# Reshaping a nanobody against a DUF1364 domain-containing protein

The nanobody covered a loop-rich surface of a DUF1364 domain-containing protein, where charged side chains surround a phenylalanine and helices form the border.

Target: MKIVSKKLRDSARDQDCTLRLDGCRFSPEFTVLCHLPVGMKGVGLKSPDLFAVFGCDHCHAVIDGRAHGHYTEADLLRALAETQMIWVRMGLLKIQGVAA

Starting nanobody: QVQLVESGGGSVQAGGSLRLSCAASGSVSSIEMVGWFRQAPGKEREGVAALDRDEGQPYYANSVKGRFTVSLDNAKNTVYLQMNSLKPEDTALYYCAARLRRKSPSETNRRYNYWGQGTQVTVSA

The predicted pose of the binder on its target:
Amino acid sequence: MKIVSKKLRDSARDQDCTLRLDGCRFSPEFTVLCHLPVGMKGVGLKSPDLFAVFGCDHCHAVIDGRAHGHYTEADLLRALAETQMIWVRMGLLKIQGVAA
Amino acid sequence: QVQLVESGGGSVQAGGSLRLSCAASGSVSSIEMVGWFRQAPGKEREGVAALDRDEGQPYYANSVKGRFTVSLDNAKNTVYLQMNSLKPEDTALYYCAARLRRKSPSETNRRYNYWGQGTQVTVSA
């Protein structure tokens, strides 16, 4: 099952970076939806848009391996949790049995 | 609408401590977030810490976790950055900045629009 959503990708616009790695902008003007490096069968496939976080240009480059920087799986998990809660508040992620 | 004035910068030896203050005036009830940023010569500005005023939730860059603490005195409309175990790498011009609450549900711009003039922190080896 693919999860590709323009609304999720656009939702990162002007949002705070959730990664907050060293060198993070903390400022929202560079934020995009950053897919997490989760394992997928088939080389070249991106993670579903659901497994993504709001990340500034610096933090995005670090988790993609394009820039030097340290992060842990705990950093990624925290950023994912924060991003998903923001999606719930935006109404972009809805859970059956939970009031919006 | 909001003015921010930083104070508390100075020179210290490595391992020392400083406490920065950010006094807010004007439409202070409109402030959602106060953030601390820093810029060293030749580097881009980076975030250090931020505080959500309504929930009291602090956020820190990884390099300062456990060393820096952000806090708020609502009575004085002042946000503090307590900096402990300072390192030469912490040398920078430190700014405080404020982000206002959304004016409407449709507003998407969440930039920090109000900035102080900065206070210098110098940490010698």

Numbering is sequential along each chain, rather than by an antibody scheme. The binder's F37, A50 and A61 gathered around target F26, while CDR3 faced target D14, D16, P28 and E29. All structures and effects on binding described here were computed, not measured. Each trial mutated the working design, the best nanobody so far, and was compared with it.

## Trial 1: R99K

In CDR3, R99 formed a salt bridge with target D16. Lysine there was predicted to be severely damaging, and no reliable pose emerged. Since the charge was preserved, arginine's reach or its forked guanidinium group probably mattered.

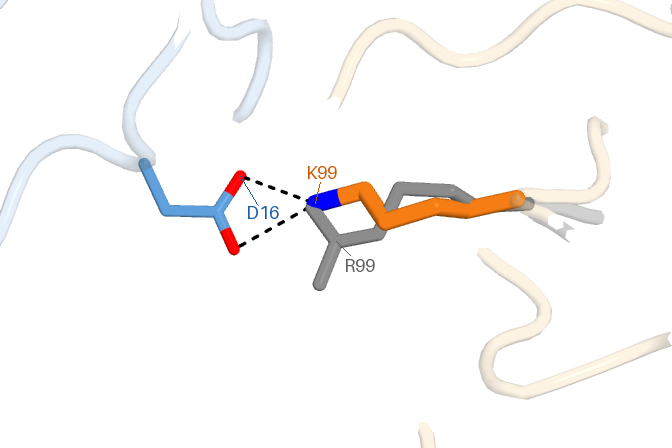
R99K beside target D16, with the old side chain gray, the new one orange and target residues blue. These views use one predicted model apiece and draw its polar contacts as dashes; only those that persist from model to model count as bonds in the text.

## Trial 2: T108L

T108, also in CDR3, brushed target R13 and D14. The mutation was computed to be unfavorable and left the pose uncertain. A larger, hydrophobic side chain may suit this charged edge poorly.

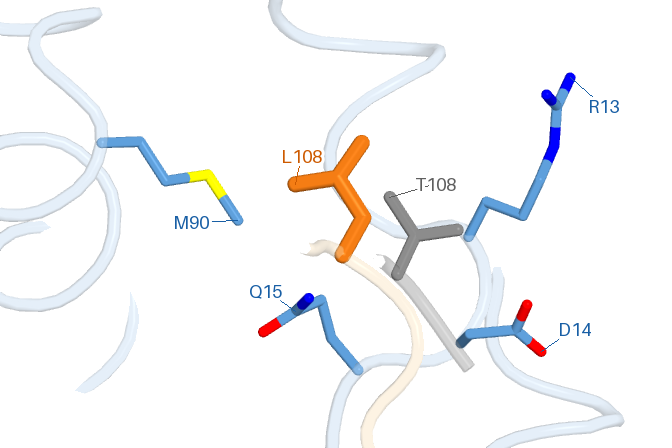
T108L with target R13, D14, Q15 and M90.

## Trial 3: R99P

Proline replaced the arginine paired with target D16. Affinity was expected to fall sharply, and the complex could not be modelled with confidence. Proline cannot form that salt bridge and may also have distorted the start of CDR3.

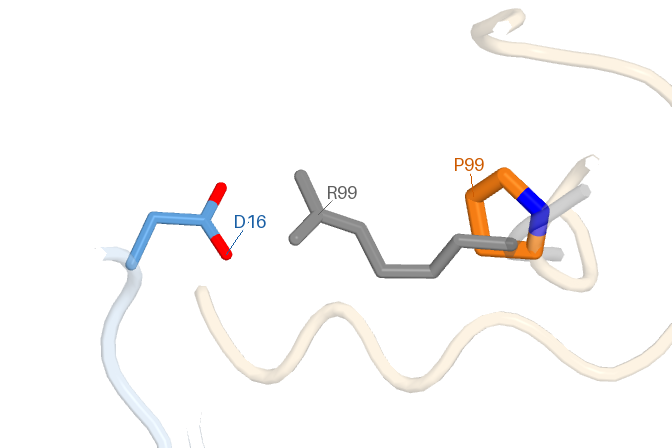
R99P near target D16.

## Trial 4: R110K

R110 in CDR3 rested against target D14. Lysine was predicted to be tolerated, with no clear gain, so it was not kept. K110 formed a salt bridge with target D16, and binder R111 gained one with target E29, showing that new ion pairs need not improve a prediction.

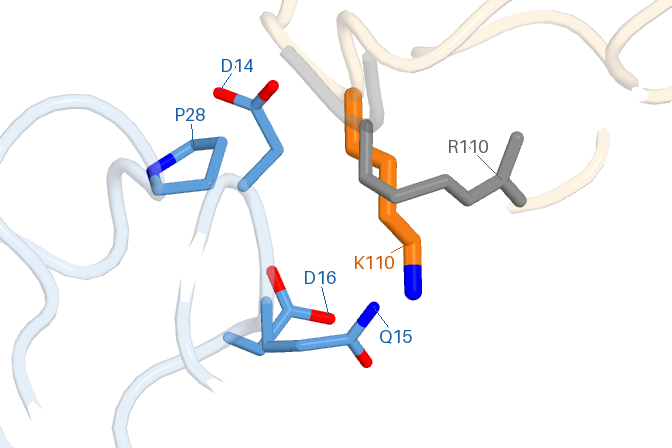
R110K with target D14, Q15, D16 and P28.

## Trial 5: N109R

N109 in CDR3 only grazed target D14. Arginine was computed to be favorable and entered the working design. It lightly touched target D14 and P28, so its extra reach may have helped, although such faint contacts explain little.

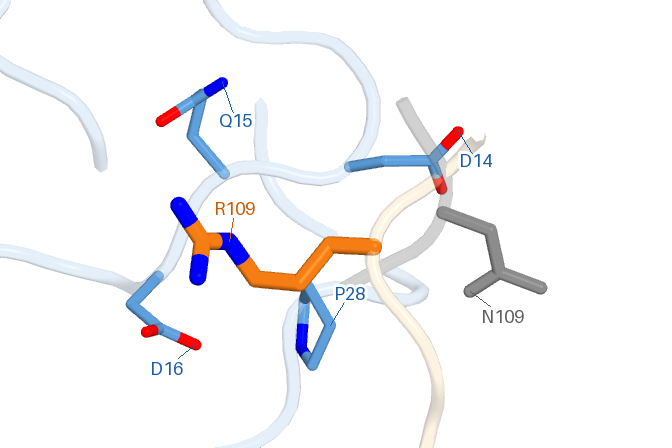
N109R with target D14, Q15, D16 and P28.

## Trial 6: T108L/R109E

T108 lay lightly against target D14, and R109 against target D14 and P28. Together these mutations were expected to reduce affinity. L108 skimmed target R13 and D14, and E109 target E29. Repulsion between acids is plausible, but the leucine had already fared poorly alone.

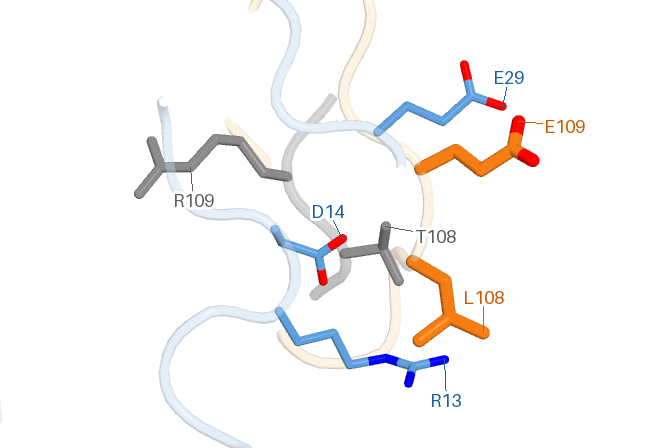
T108L/R109E near target R13, D14 and E29, with the old binder laid onto the new pose.

## Trial 7: R99K/Y112M

R99 paired with target D16, while Y112 in CDR3 just reached target F26. The combination was predicted to be highly damaging and gave no dependable pose. R99K had done the same in trial 1, so methionine's effect could not be judged.

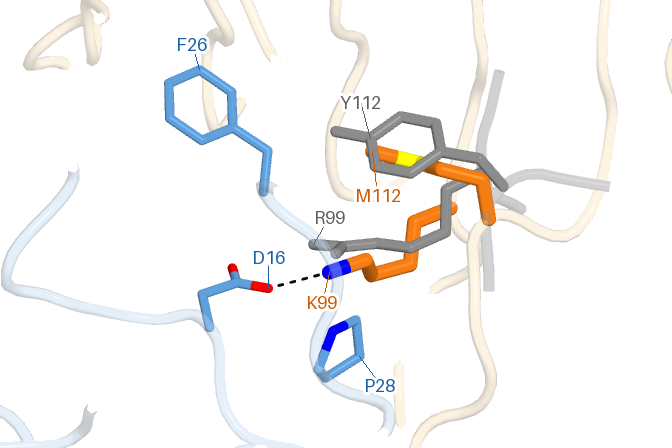
R99K/Y112M with target D16, F26 and P28.

## Trial 8: R53L/R102Y/S104N

Neither R53 in CDR2 nor R102 and S104 in CDR3 had a lasting contact with the target. The set was predicted to be advantageous and was carried forward. The replacements also stayed clear, but binder R110 gained a salt bridge with target D16. An indirect effect on loop conformation is possible, though no single mutation can be credited.

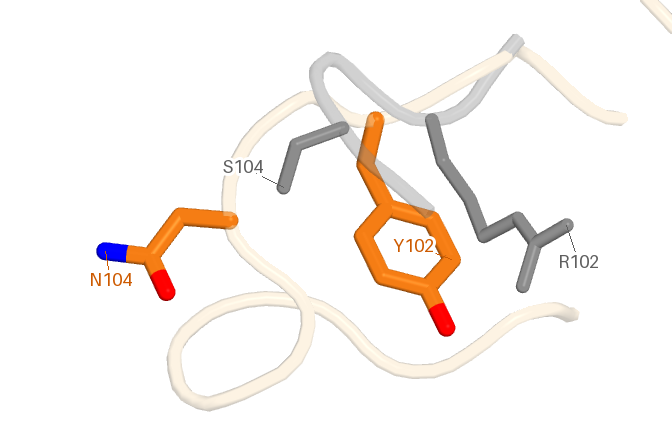
R102Y and S104N, with no target residue close enough to draw.

## Trial 9: Y59K/R109N/R110Y

Y59 in CDR2 lay against target R20. R109 now paired with target D14, close to target R13, and R110 bonded to target D16 and the D14 backbone. The mutations were computed to be unfavorable. K59 put positive charge beside target R20, N109 lost contact, and Y110 merely grazed target D14, Q15 and P28. Repulsion and lost salt bridges could both have contributed.

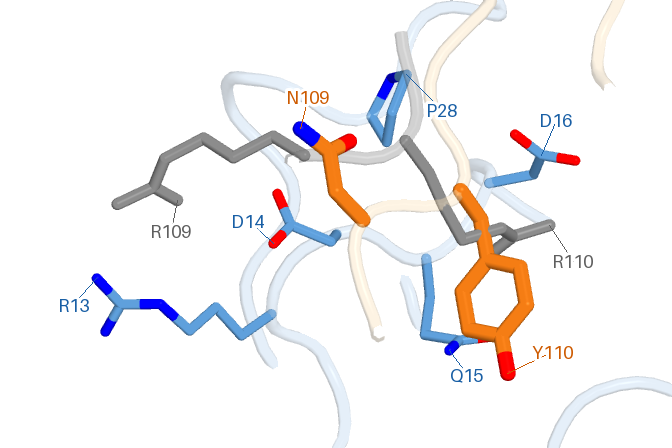
R109N and R110Y with target R13, D14, Q15, D16 and P28.

## Trial 10: Y59R/R99Q/R109F

The original residues engaged target R20, D16 and D14, respectively. A large loss of affinity was expected, and no convincing pose remained. Removing R99 was the likeliest cause given the earlier trials, although the other mutations may have added to it.

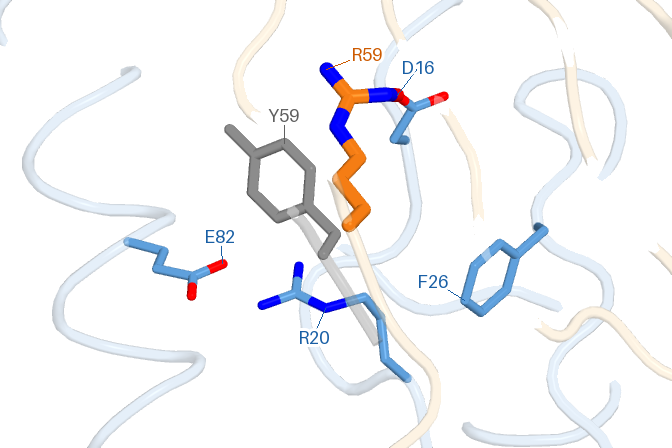
Y59R with target D16, R20, F26 and E82.

## Trial 11: Y112F

Y112 made only glancing contact with target F26. Removing its hydroxyl was predicted to be very damaging, leaving no trustworthy pose. The contacts did not explain this; perhaps a polar group here helped organize CDR3.

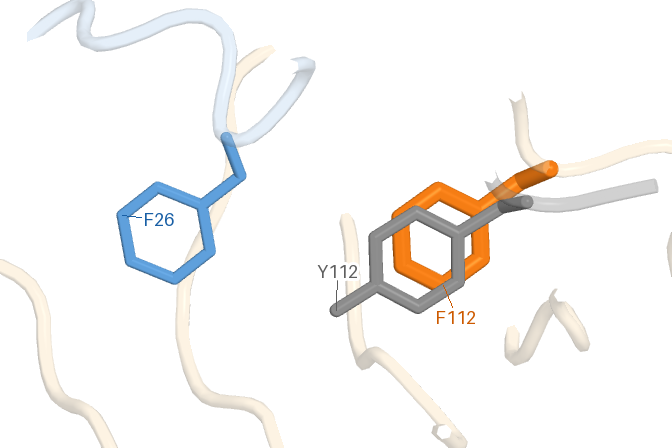
Y112F beside target F26.

## Trial 12: R109N/R111Y/Y112W

R109 and R111 formed salt bridges with target D14 and E29, respectively, and Y112 bordered target F26. This combination was expected to reduce affinity. Y111 hydrogen-bonded to target D14 and touched P28 and E29, while W112 bonded to the target's F26 backbone. However, N109 disengaged and binder R110 lost its bridge to target D16, so the lost ion pairs may have outweighed the gains.

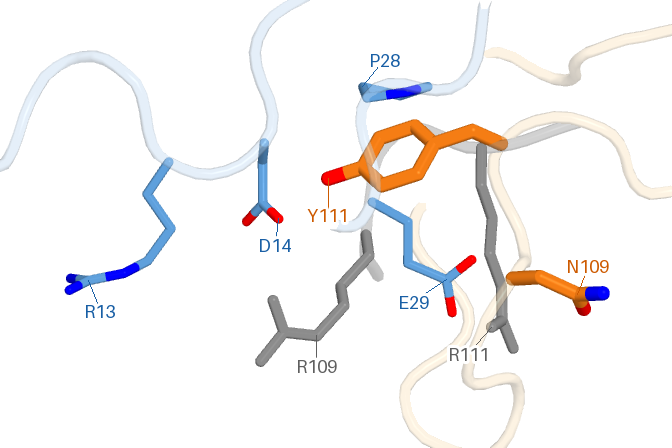
R109N and R111Y with target R13, D14, P28 and E29.

## Trial 13: A50T/R110G/Y112F

A50 in CDR2 sat against target F26, which Y112 also brushed, and R110 held target D14 and D16. The result was computed to be strongly unfavorable, without a credible pose. Y112F alone had sufficed for that, so little was learned about the others.

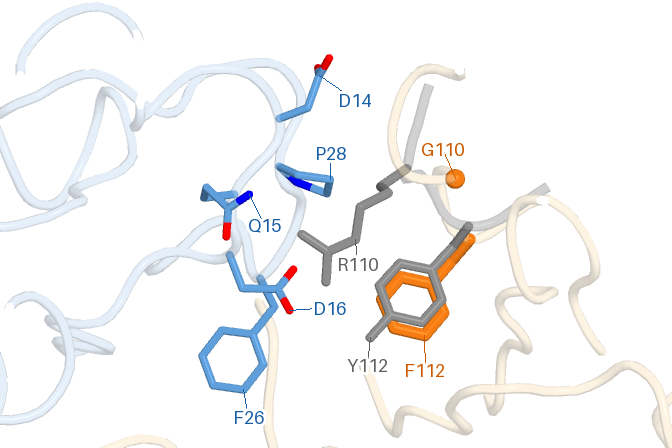
R110G and Y112F with target D14, Q15, D16, F26 and P28.

## Trial 14: Y59L/R110K

Y59 leaned on target R20, while R110 bonded to target D16 and the D14 backbone. The pair was expected to enhance affinity and joined the working design. L59 contacted target D16 and R20, and K110 used its backbone to hydrogen-bond with target D14 and E29. Binder Y60 gained a hydrogen bond to target R20, and binder R99 and R109 settled against target P28 and R13, respectively. A closer overall fit may explain the gain, but R110K had been neutral earlier and Y59L was never tried alone.

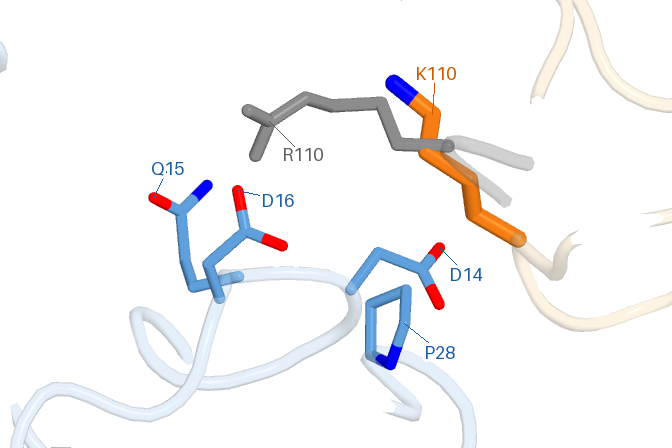
R110K with target D14, Q15, D16 and P28.

## Trial 15: A50F/L59I/T108Y

A50 touched target F26, L59 touched target D16 and R20, and T108 hydrogen-bonded to target R13. These mutations were predicted to be severely damaging. The pose shifted: F50 and I59 both met target F26, and Y108 reached target Q15, I86 and M90. Despite further new contacts, binder F37 lost target F26 and binder E46 lost target G23. Added bulk probably displaced the framework.

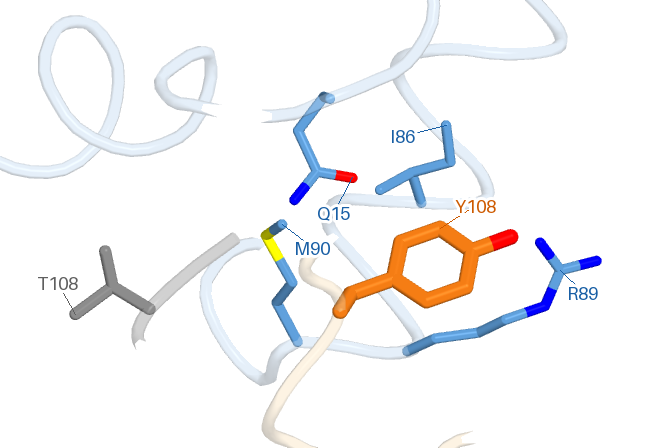
T108Y with target Q15, I86, R89 and M90, with the old binder laid onto the new pose.

## Trial 16: L59Y/Y102R/T108G

L59 contacted target D16 and R20, Y102 had no stable partner, and T108 bonded to target R13. Restoring the original residues at 59 and 102 while adding glycine was computed to be favorable, and all were kept. Y59 lay against target R20, R102 stayed clear, and G108 skimmed target R13 through Q15. Binder R109 moved away from target R13, met P28 and formed a backbone hydrogen bond with D14. Binder S63 gained a bond to target D22, although the new Y60 and R99 contacts of trial 14 disappeared. Glycine may have let CDR3 settle, but its effect was not isolated.

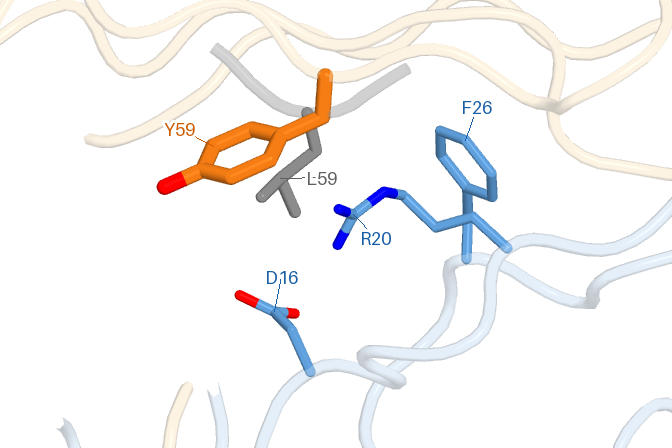
L59Y with target D16, R20 and F26.

## Trial 17: R109Y

R109 lay against target D14 and P28, sharing a backbone hydrogen bond with D14. Tyrosine was predicted to be tolerated but no better, so arginine stayed. Y109 preserved that bond and contacted target Q15, D16 and P28, suggesting that reach and backbone placement mattered more here than charge.

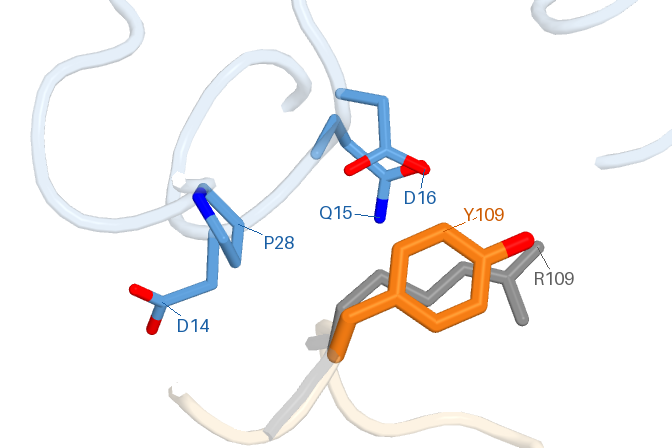
R109Y with target D14, Q15, D16 and P28.

## The final design and what the predictions favor

The best design came from trial 16 and carried R53L/S104N/T108G/N109R/R110K. It was predicted to bind far better than the starting nanobody, with a confidently modelled interface.

Final nanobody: QVQLVESGGGSVQAGGSLRLSCAASGSVSSIEMVGWFRQAPGKEREGVAALDLDEGQPYYANSVKGRFTVSLDNAKNTVYLQMNSLKPEDTALYYCAARLRRKNPSEGRKRYNYWGQGTQVTVSA

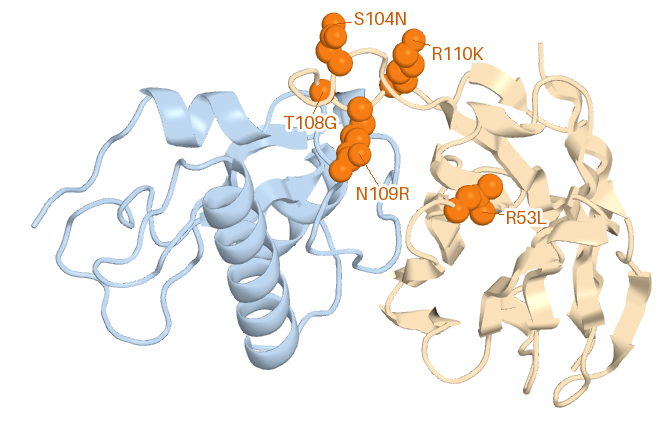
The final complex, with the target pale blue, the binder pale orange and side chains that differ from the start as orange spheres.

The predictions favored a binder that enclosed target F26 with F37, A61 and a small A50. Framework residues also held the neighboring loop: E44 paired with target R25, and E46, G47, N62 and S63 hydrogen-bonded to target G23, C24, R20 and D22, respectively. These framework positions were never mutated, so their preferences remained untested.

Among the binder positions varied, the clearest preferences were arginine at 99, facing target D16, and tyrosine at 112, near target F26 and P28. Position 59 accommodated tyrosine or leucine against target R20. The best CDR3 combined glycine at 108, a large residue at 109 (arginine or tyrosine), and basic residues at 110 and 111 along the acidic patch.

The predictions argued against replacing R99, even with lysine, removing the Y112 hydroxyl, or placing leucine at 108. Less certainly, because the mutations came in groups, they disfavored bulk at 50, positive charge at 59 and an acid at 109.